# Fitting a helical minibinder to a Bacillaceae nucleotidyltransferase domain

A binder at this site has to cover nonpolar side chains on strands, loops and a helix, while accommodating the acidic and polar groups scattered among them. The target is a nucleotidyltransferase domain-containing protein from Bacillaceae, and the binder is a 94-residue, three-helix miniprotein. All structures and outcomes here are predictions from computation, and none has been checked by experiment.

Target sequence: MVLEEALEAIVSSLKKDIRSQAIFLKGSMGRGEQDEHSDIDLYCLVNEEDEEEFLQSRLYHLESYNKLLFHDSIFIVAPQILAVYENLVHVDLFTVTEHTYIEKDFLKVLYDPNYKMEKYKQTQNLELSDQEFQDAADDVAWFLF

Starting binder: NELKELFDFFKELKEFINKIFDDYEKNFPGDDSDDKIRLLMKFLQRLMRKLERIEKKLKRNESDERLKIRFYRKLFVLMRAAIALLRLIQEKKQ

This is the structural model for those sequences.
Amino acid sequence: MVLEEALEAIVSSLKKDIRSQAIFLKGSMGRGEQDEHSDIDLYCLVNEEDEEEFLQSRLYHLESYNKLLFHDSIFIVAPQILAVYENLVHVDLFTVTEHTYIEKDFLKVLYDPNYKMEKYKQTQNLELSDQEFQDAADDVAWFLF
Amino acid sequence: NELKELFDFFKELKEFINKIFDDYEKNFPGDDSDDKIRLLMKFLQRLMRKLERIEKKLKRNESDERLKIRFYRKLFVLMRAAIALLRLIQEKKQ
């Protein structure tokens, strides 16, 4: 509920940004395995020529939800801005382009008006390995106790 | 190897963060004001527990590259949030 409210607000802001080509989730929230303490791992696909300008707008989009406790910009694998809100919701917003994005893991598409994500739907593997299943079960058990 | 170095760094970072918590309680005993410092301490505690869980999973399957990246990213967040906590505490001392 709290996470869904945050997601809805931020995605609505991103949809208004003409540079946003697609929006999708990964991690536990993308798999529908979230609980109230889960991170939101949100991805926005942009064209390469728009990336630099879009990066300057990330904080604006994150601020559309609620008052920030903490934010920081990180550039490990892809440009990432993290936000922690005063209600302790944690969002990581990743900016990707078609050349920086290789997906071999499950993702949930939220916005894809030009069908740029269609090629990734056919390569998704929805069958969990035994280890991935155990990890998901452990996540649920941890939060129940 | 690189994963062992990450686990060692996490251990050191947890010790550092716990020292920050102890020092704060020593300098502001009984201060239960609802401020950014208390909220950020709570976030750090949650994040350390998440990292401990991921560390346990990685010890069972050290070749899981997706989980390694997830661990590394969260560890970086932990470090940056700890630095932000220190800044807030220094501002309160002034």

Each round makes changes to the incumbent, the best binder so far.

## Round 1

Q: Binder Tyr72, on helix 3, rests against target Ile76. What does Tyr72Leu do?

A: It is predicted to be beneficial and is carried forward. The binder shifts, and Leu72 keeps target Ile76 while reaching Ala136, Ala137 and Val140. Binder Phe9 and Glu65 also gain contacts. A compact aliphatic side chain probably fits this nonpolar patch better than a phenol ring.

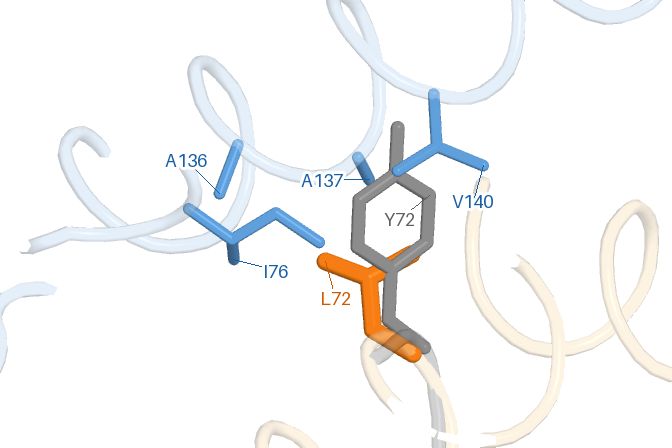
Tyr72Leu, with the old binder laid onto the new pose, shows the old side chain in gray, the new in orange, and target Ile76, Ala136, Ala137 and Val140 in blue. Dashes in these pictures mark polar contacts in a single prediction; the description keeps to bonds found in a majority of the models.

## Round 2

Q: On helix 2, binder Leu40 grazes target Leu69 and binder Lys42 lies against target Leu88. On helix 3, Glu65 hydrogen-bonds to target Tyr101 and the Leu128 backbone. How do Leu40Lys, Lys42Gln and Glu65Ser fare together?

A: Predicted affinity is much lower, so the incumbent stays. Lys40 bonds to the target Leu69 backbone and Gln42 retains target Leu88, but Ser65 has no lasting partner. The binder moves, and its Phe9, Lys68 and Ile69 lose packing. Serine may be too short, though its effect is not isolated.

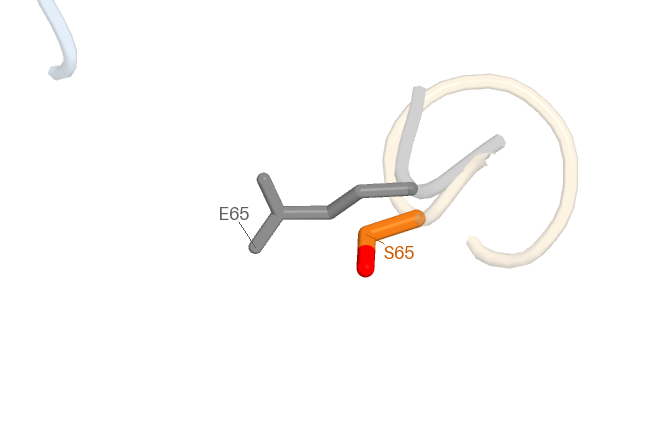
Glu65Ser is shown with the old binder laid onto the new pose and no target residue near enough to draw.

## Round 3

Q: Binder Lys36, on helix 2, contacts target Leu69, and binder Ala84, on helix 3, contacts target Phe70. What follows from Lys36Phe and Ala84Met?

A: The pair is predicted to be strongly deleterious and is dropped. No reliable bound arrangement emerges, so there are no contacts to interpret. One or both bulky replacements might crowd this target strand.

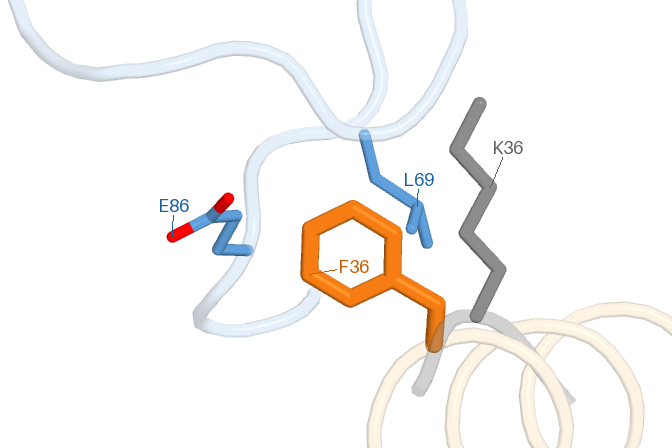
Lys36Phe appears with target Leu69 and Glu86.

## Round 4

Q: Binder Phe9, on helix 1, touches target Leu144, while binder Leu39, on helix 2, meets target Leu69, Glu86 and Leu88. What happens with Phe9Ser and Leu39Phe?

A: Predicted affinity is far lower, and neither is kept. Phe39 has the same neighbours as leucine, but Ser9 only skims the target, and binder Leu72 loses target Ala137 and Val140. Removing a large nonpolar surface at position 9 is a plausible cause, although extra bulk at 39 may contribute.

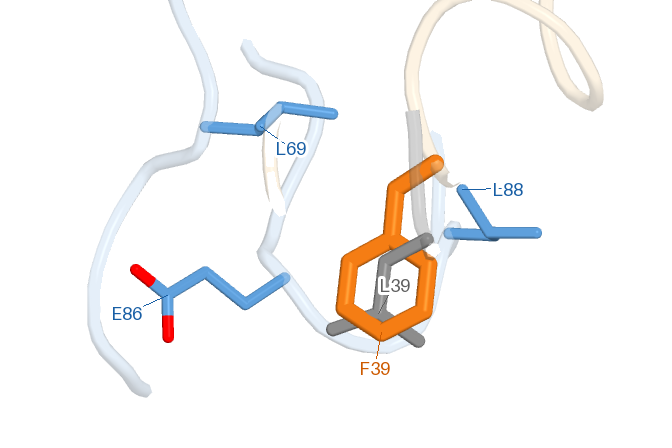
Leu39Phe is drawn beside target Leu69, Glu86 and Leu88.

## Round 5

Q: Binder Glu2, on helix 1, hydrogen-bonds to target Gln134 and sits near Asp138. Binder Val77, on helix 3, touches target Leu82. How do Glu2Ile and Val77Thr compare with the incumbent?

A: Predicted affinity is higher, and both are adopted. Ile2 lies against target Gln134 and Ala137, while Thr77 preserves the contact with target Leu82. Relief of repulsion between carboxylates may outweigh the lost hydrogen bond, but neither change is tried alone.

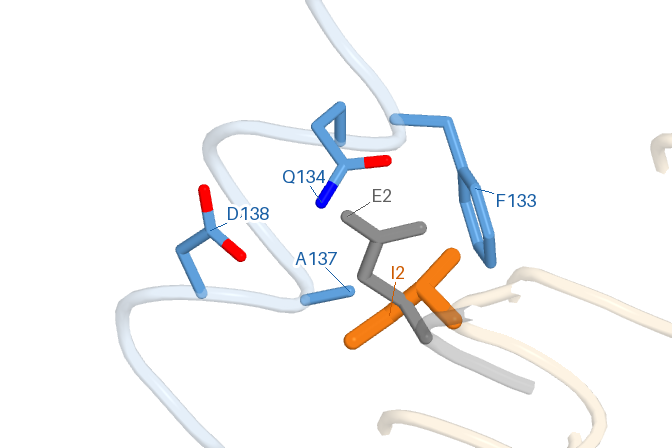
Glu2Ile is shown with target Phe133, Gln134, Ala137 and Asp138.

## Round 6

Q: On helix 3, binder Lys74 forms a salt bridge with target Asp39, and binder Phe76 covers target Ile74, Val140 and Phe143. What do Lys74Gln and Phe76Val do?

A: They are predicted to be deleterious, leaving the incumbent in place. Gln74 offers target Asp39 a neutral hydrogen bond, and Val76 retains only target Ile74. Binder Arg46 and Lys50 lose their hydrogen bonds to target His37. Giving up the charge pair could explain the cost, though reduced packing may also matter in this setting.

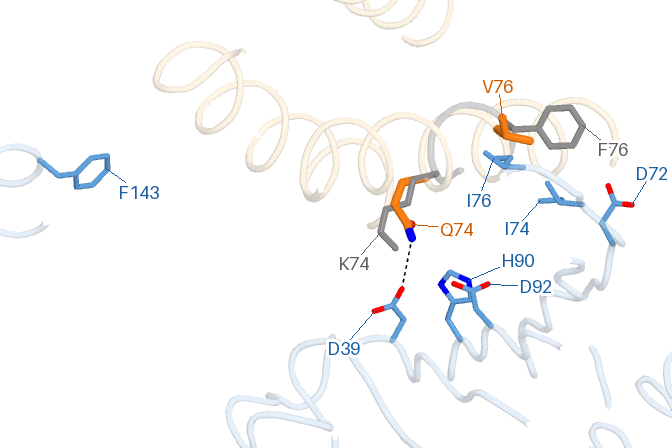
Lys74Gln and Phe76Val appear among target residues including Asp39, Ile74 and Phe143.

## Round 7

Q: Binder Ile2 touches target Gln134 and Ala137. On helix 2, Arg46 hydrogen-bonds to target His37 and leans on Leu88. What is the effect of Ile2Leu with Arg46Gln?

A: Predicted affinity is lower, and the pair is discarded. In a shifted pose, Leu2 makes no persistent contact and Gln46 merely brushes target Leu88. Glutamine probably lacks the reach of arginine, and leucine's different branching may add to the loss.

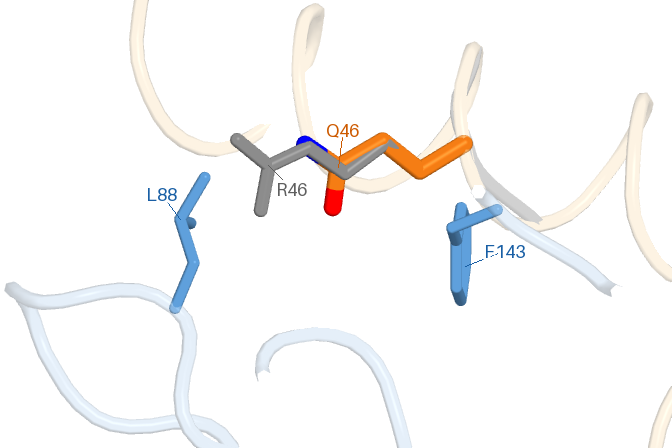
Arg46Gln is shown with target Leu88 and Phe143, the old binder laid onto the new pose.

## Round 8

Q: On helix 3, binder Met79 contacts target Leu144, and binder Ala84 sits against target Phe70. How do Met79Glu and Ala84Val turn out?

A: The pair is predicted to be beneficial and joins the incumbent. Glu79 rests on target Phe143, and binder Val84 spans target Leu69 and Phe70. Binder Lys36 gains a salt bridge to target Glu86, although binder Leu39 and Lys42 lose some packing. Valine may fill space that alanine leaves open, but the credit cannot be divided.

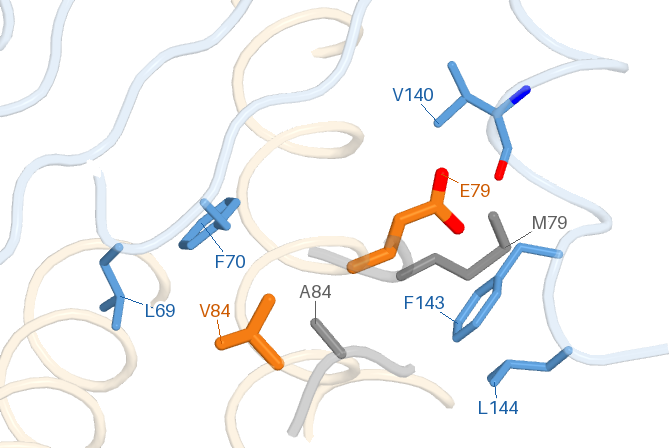
Met79Glu and Ala84Val appear with target Leu69, Phe70, Val140, Phe143 and Leu144.

## Round 9

Q: Binder Phe43, on helix 2, meets target Leu88 and His90. Binder Arg80, on helix 3, lies along target Phe70 and Leu82 and forms a salt bridge with Asp72. What comes of Phe43Leu and Arg80Phe?

A: Predicted affinity is much lower, so the incumbent holds. Leu43 touches target Phe70, Val84 and Leu88 but leaves His90. Phe80 still contacts target Phe70 and Asp72, without the salt bridge. Covering a carboxylate while removing its countercharge is a likely penalty, though both changes may contribute.

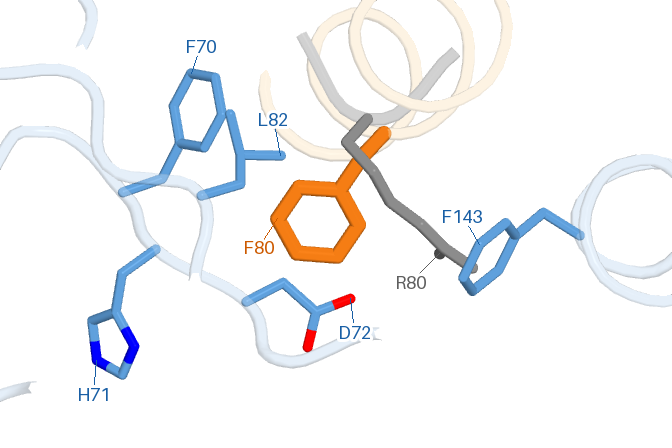
Arg80Phe is drawn with target Phe70, His71, Asp72, Leu82 and Phe143.

## Round 10

Q: Binder Asn1, in the loop at the start of the chain, has no consistent target partner. What does Asn1Ser do?

A: It is predicted to be neutral and is not retained. Ser1 is likewise unengaged, so this exchange of small polar groups probably leaves the interface undisturbed.

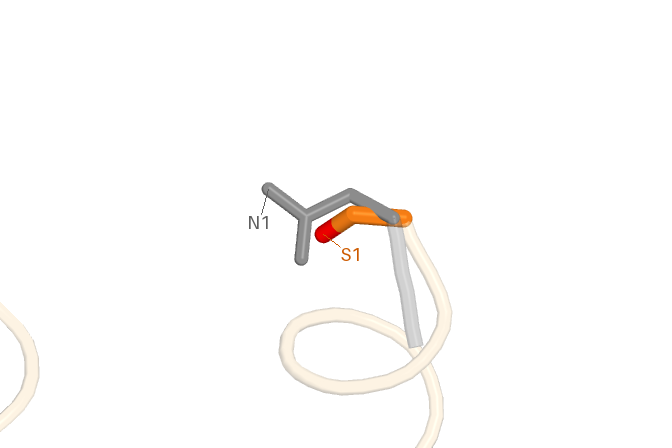
Asn1Ser is shown with no target residue close enough to draw.

## Round 11

Q: Binder Leu39 now touches target Leu88, and binder Leu72 sits among target Ile76, Phe133, Ala136, Ala137 and Val140. How do Leu39Tyr and Leu72Thr fare?

A: They are predicted to be severely deleterious and are rejected. The modelled complex is too uncertain for its contacts to explain why. Threonine may be too small and polar for its patch, tyrosine may be too bulky, or both.

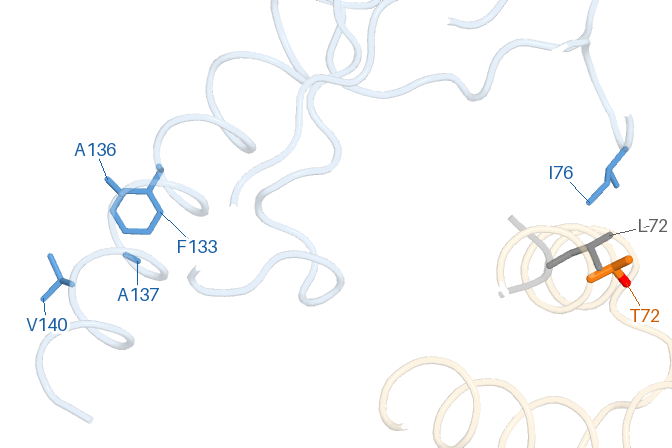
Leu72Thr appears with target Ile76, Phe133, Ala136, Ala137 and Val140.

## Round 12

Q: Binder Leu13, on helix 1, makes no sustained contact with the target. What happens with Leu13Arg?

A: Predicted affinity is lower, and leucine stays. Arg13 finds no stable partner either, but contacts rearrange elsewhere: binder Lys50 gains a salt bridge to target Asp39, while binder Arg73 loses its hydrogen bond to target Gln80. Direct contacts do not explain the result; the charge may disturb how the binder's helices sit together.

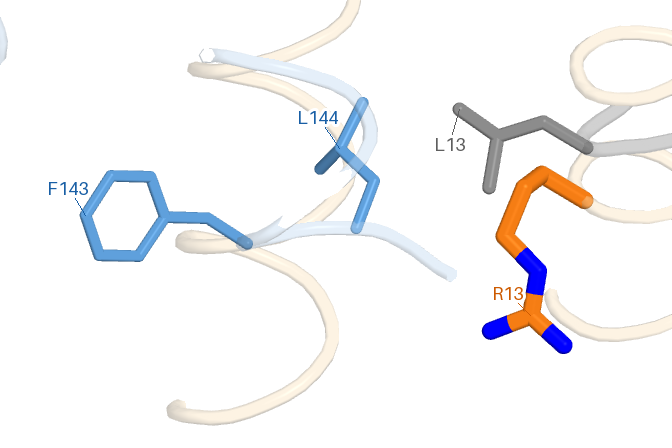
Leu13Arg is shown with target Phe143 and Leu144.

## Round 13

Q: Binder Leu39 contacts target Leu88, binder Glu65 now only grazes target Leu128, and binder Phe76 meets target Asp72, Ile74, Leu82 and Val140. What do Leu39Ile, Glu65Arg and Phe76Ile do together?

A: The combination is predicted to be deleterious and is set aside. Ile39 keeps target Leu88, Arg65 hardly engages target Glu127 and Leu128, and binder Ile76 touches target Ile74, Ile76, Val140 and Trp142. Binder Leu6 and Ile69 lose packing, while binder Lys50 and Lys68 gain salt bridges. These mixed effects single out no cause.

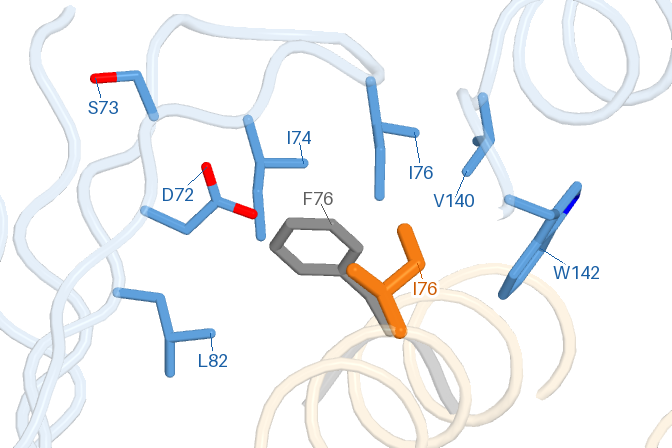
Phe76Ile is drawn among target residues including Ile74, Ile76, Val140 and Trp142.

## Round 14

Q: Binder Leu6, on helix 1, lies against target Phe133 and Ala137, and binder Glu79 against target Phe143. What results from Leu6Val and Glu79Gln?

A: Predicted affinity is about the same, and the incumbent remains. Val6 keeps only target Phe133, Gln79 skims the target loop from Val140 to Phe143, and binder Ile2 loses target Ala137. These contacts, and the charge at 79, seem to matter little at this stage.

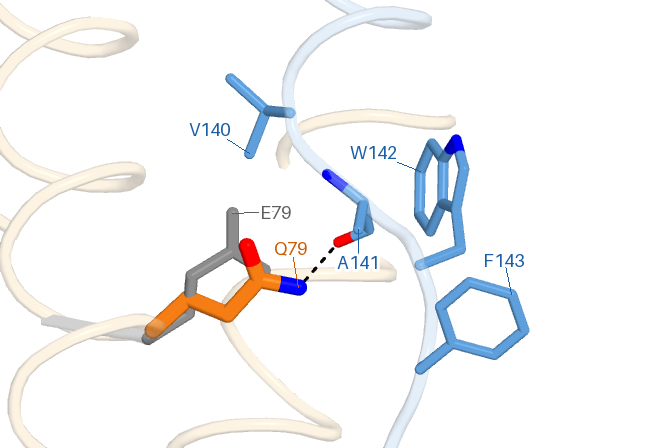
Glu79Gln appears with target Val140, Ala141, Trp142 and Phe143.

## Round 15

Q: Binder Ile69, on helix 3, touches target Val77 and Leu128. How does Ile69Phe fare?

A: It is predicted to be deleterious, so isoleucine is retained. Phe69 adds target Ile76 and Phe133, but helix 1 trades contacts with target Ala137, Ala141 and Leu144 for Trp142 and Phe145. The larger ring may push its surroundings into a poorer fit, despite touching more residues itself.

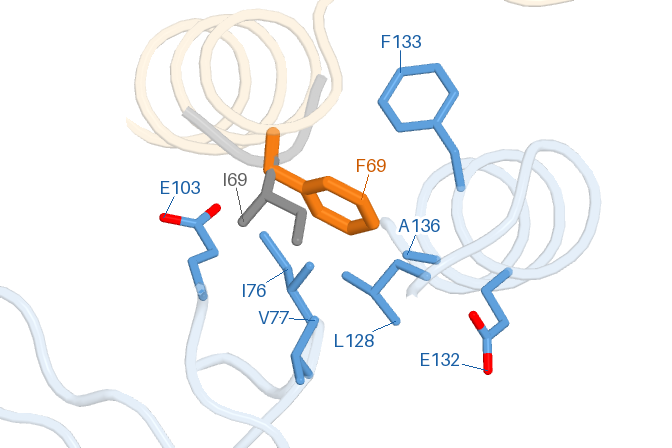
Ile69Phe is shown among target residues including Ile76, Val77, Leu128 and Phe133.

## Round 16

Q: Binder Lys36 touches target Leu69 and pairs with Glu86, binder Glu65 brushes target Leu128, and binder Phe76 covers target Asp72, Ile74, Leu82 and Val140. What follows from Lys36Leu, Glu65Val and Phe76Val?

A: Predicted affinity is higher, and all three are kept. Leu36 holds target Leu69 without the salt bridge, Val65 settles against target Leu126 and Leu128, and Val76 meets target Ile74, Val140 and Trp142. Binder Phe9 moves onto target Trp142 and Phe145. Better nonpolar matching is a plausible reason. Phe76Val also features in the deleterious pair of round 6, so its companions or the surrounding sequence evidently matter.

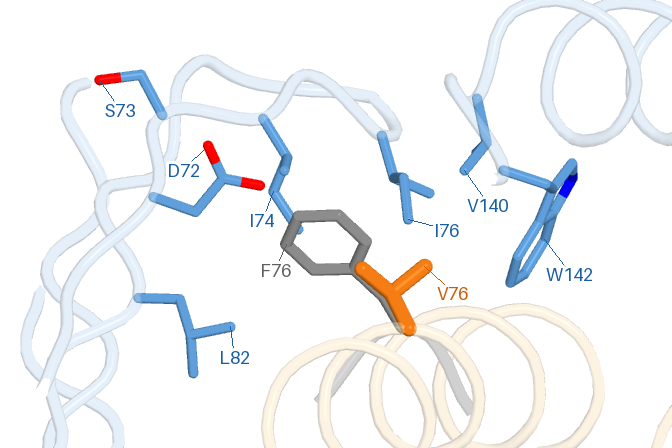
Phe76Val is drawn among target residues including Ile74, Val140 and Trp142.

## What the predictions favor

The best design comes from round 16, with predicted affinity far higher than at the start. It carries Glu2Ile, Lys36Leu, Glu65Val, Tyr72Leu, Phe76Val, Val77Thr, Met79Glu and Ala84Val.

Final binder: NILKELFDFFKELKEFINKIFDDYEKNFPGDDSDDLIRLLMKFLQRLMRKLERIEKKLKRNESDVRLKIRFLRKLVTLERAAIVLLRLIQEKKQ

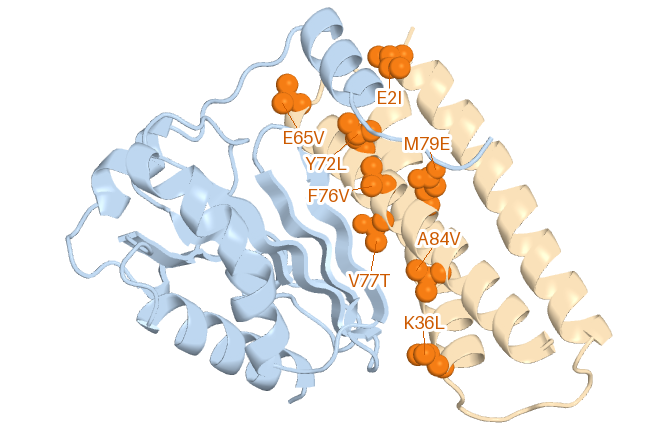
The final complex shows the target in pale blue and the binder in pale orange, with side chains that differ from the start as orange spheres.

Helix 3 carries much of the interface, and the predictions favor compact aliphatic side chains along it. Single changes support binder Leu72, between target Ile76 and Ala136, and binder Ile69, beside target Val77 and Leu128. Grouped changes support valine at binder positions 65, 76 and 84, along with Ile2 and Leu36 on the other helices. Aromatic rings appear useful at binder Phe9, against target Trp142 and Phe145, and binder Phe43, against target Leu88 and His90.

The favored design also gives polar target groups long, basic partners: binder Arg80 for target Asp72, binder Lys74 for target Asp39, and binder Arg46 for target His37.

The predictions argue against the aromatic rings tried at binder positions 69 and 72, and against arginine at 13. With less certainty, because the changes come in groups, they also disfavor aromatics at 36 and 39, methionine at 84, small polar residues at 9, 65 and 72, and loss of the positive side chains at 46, 74 and 80.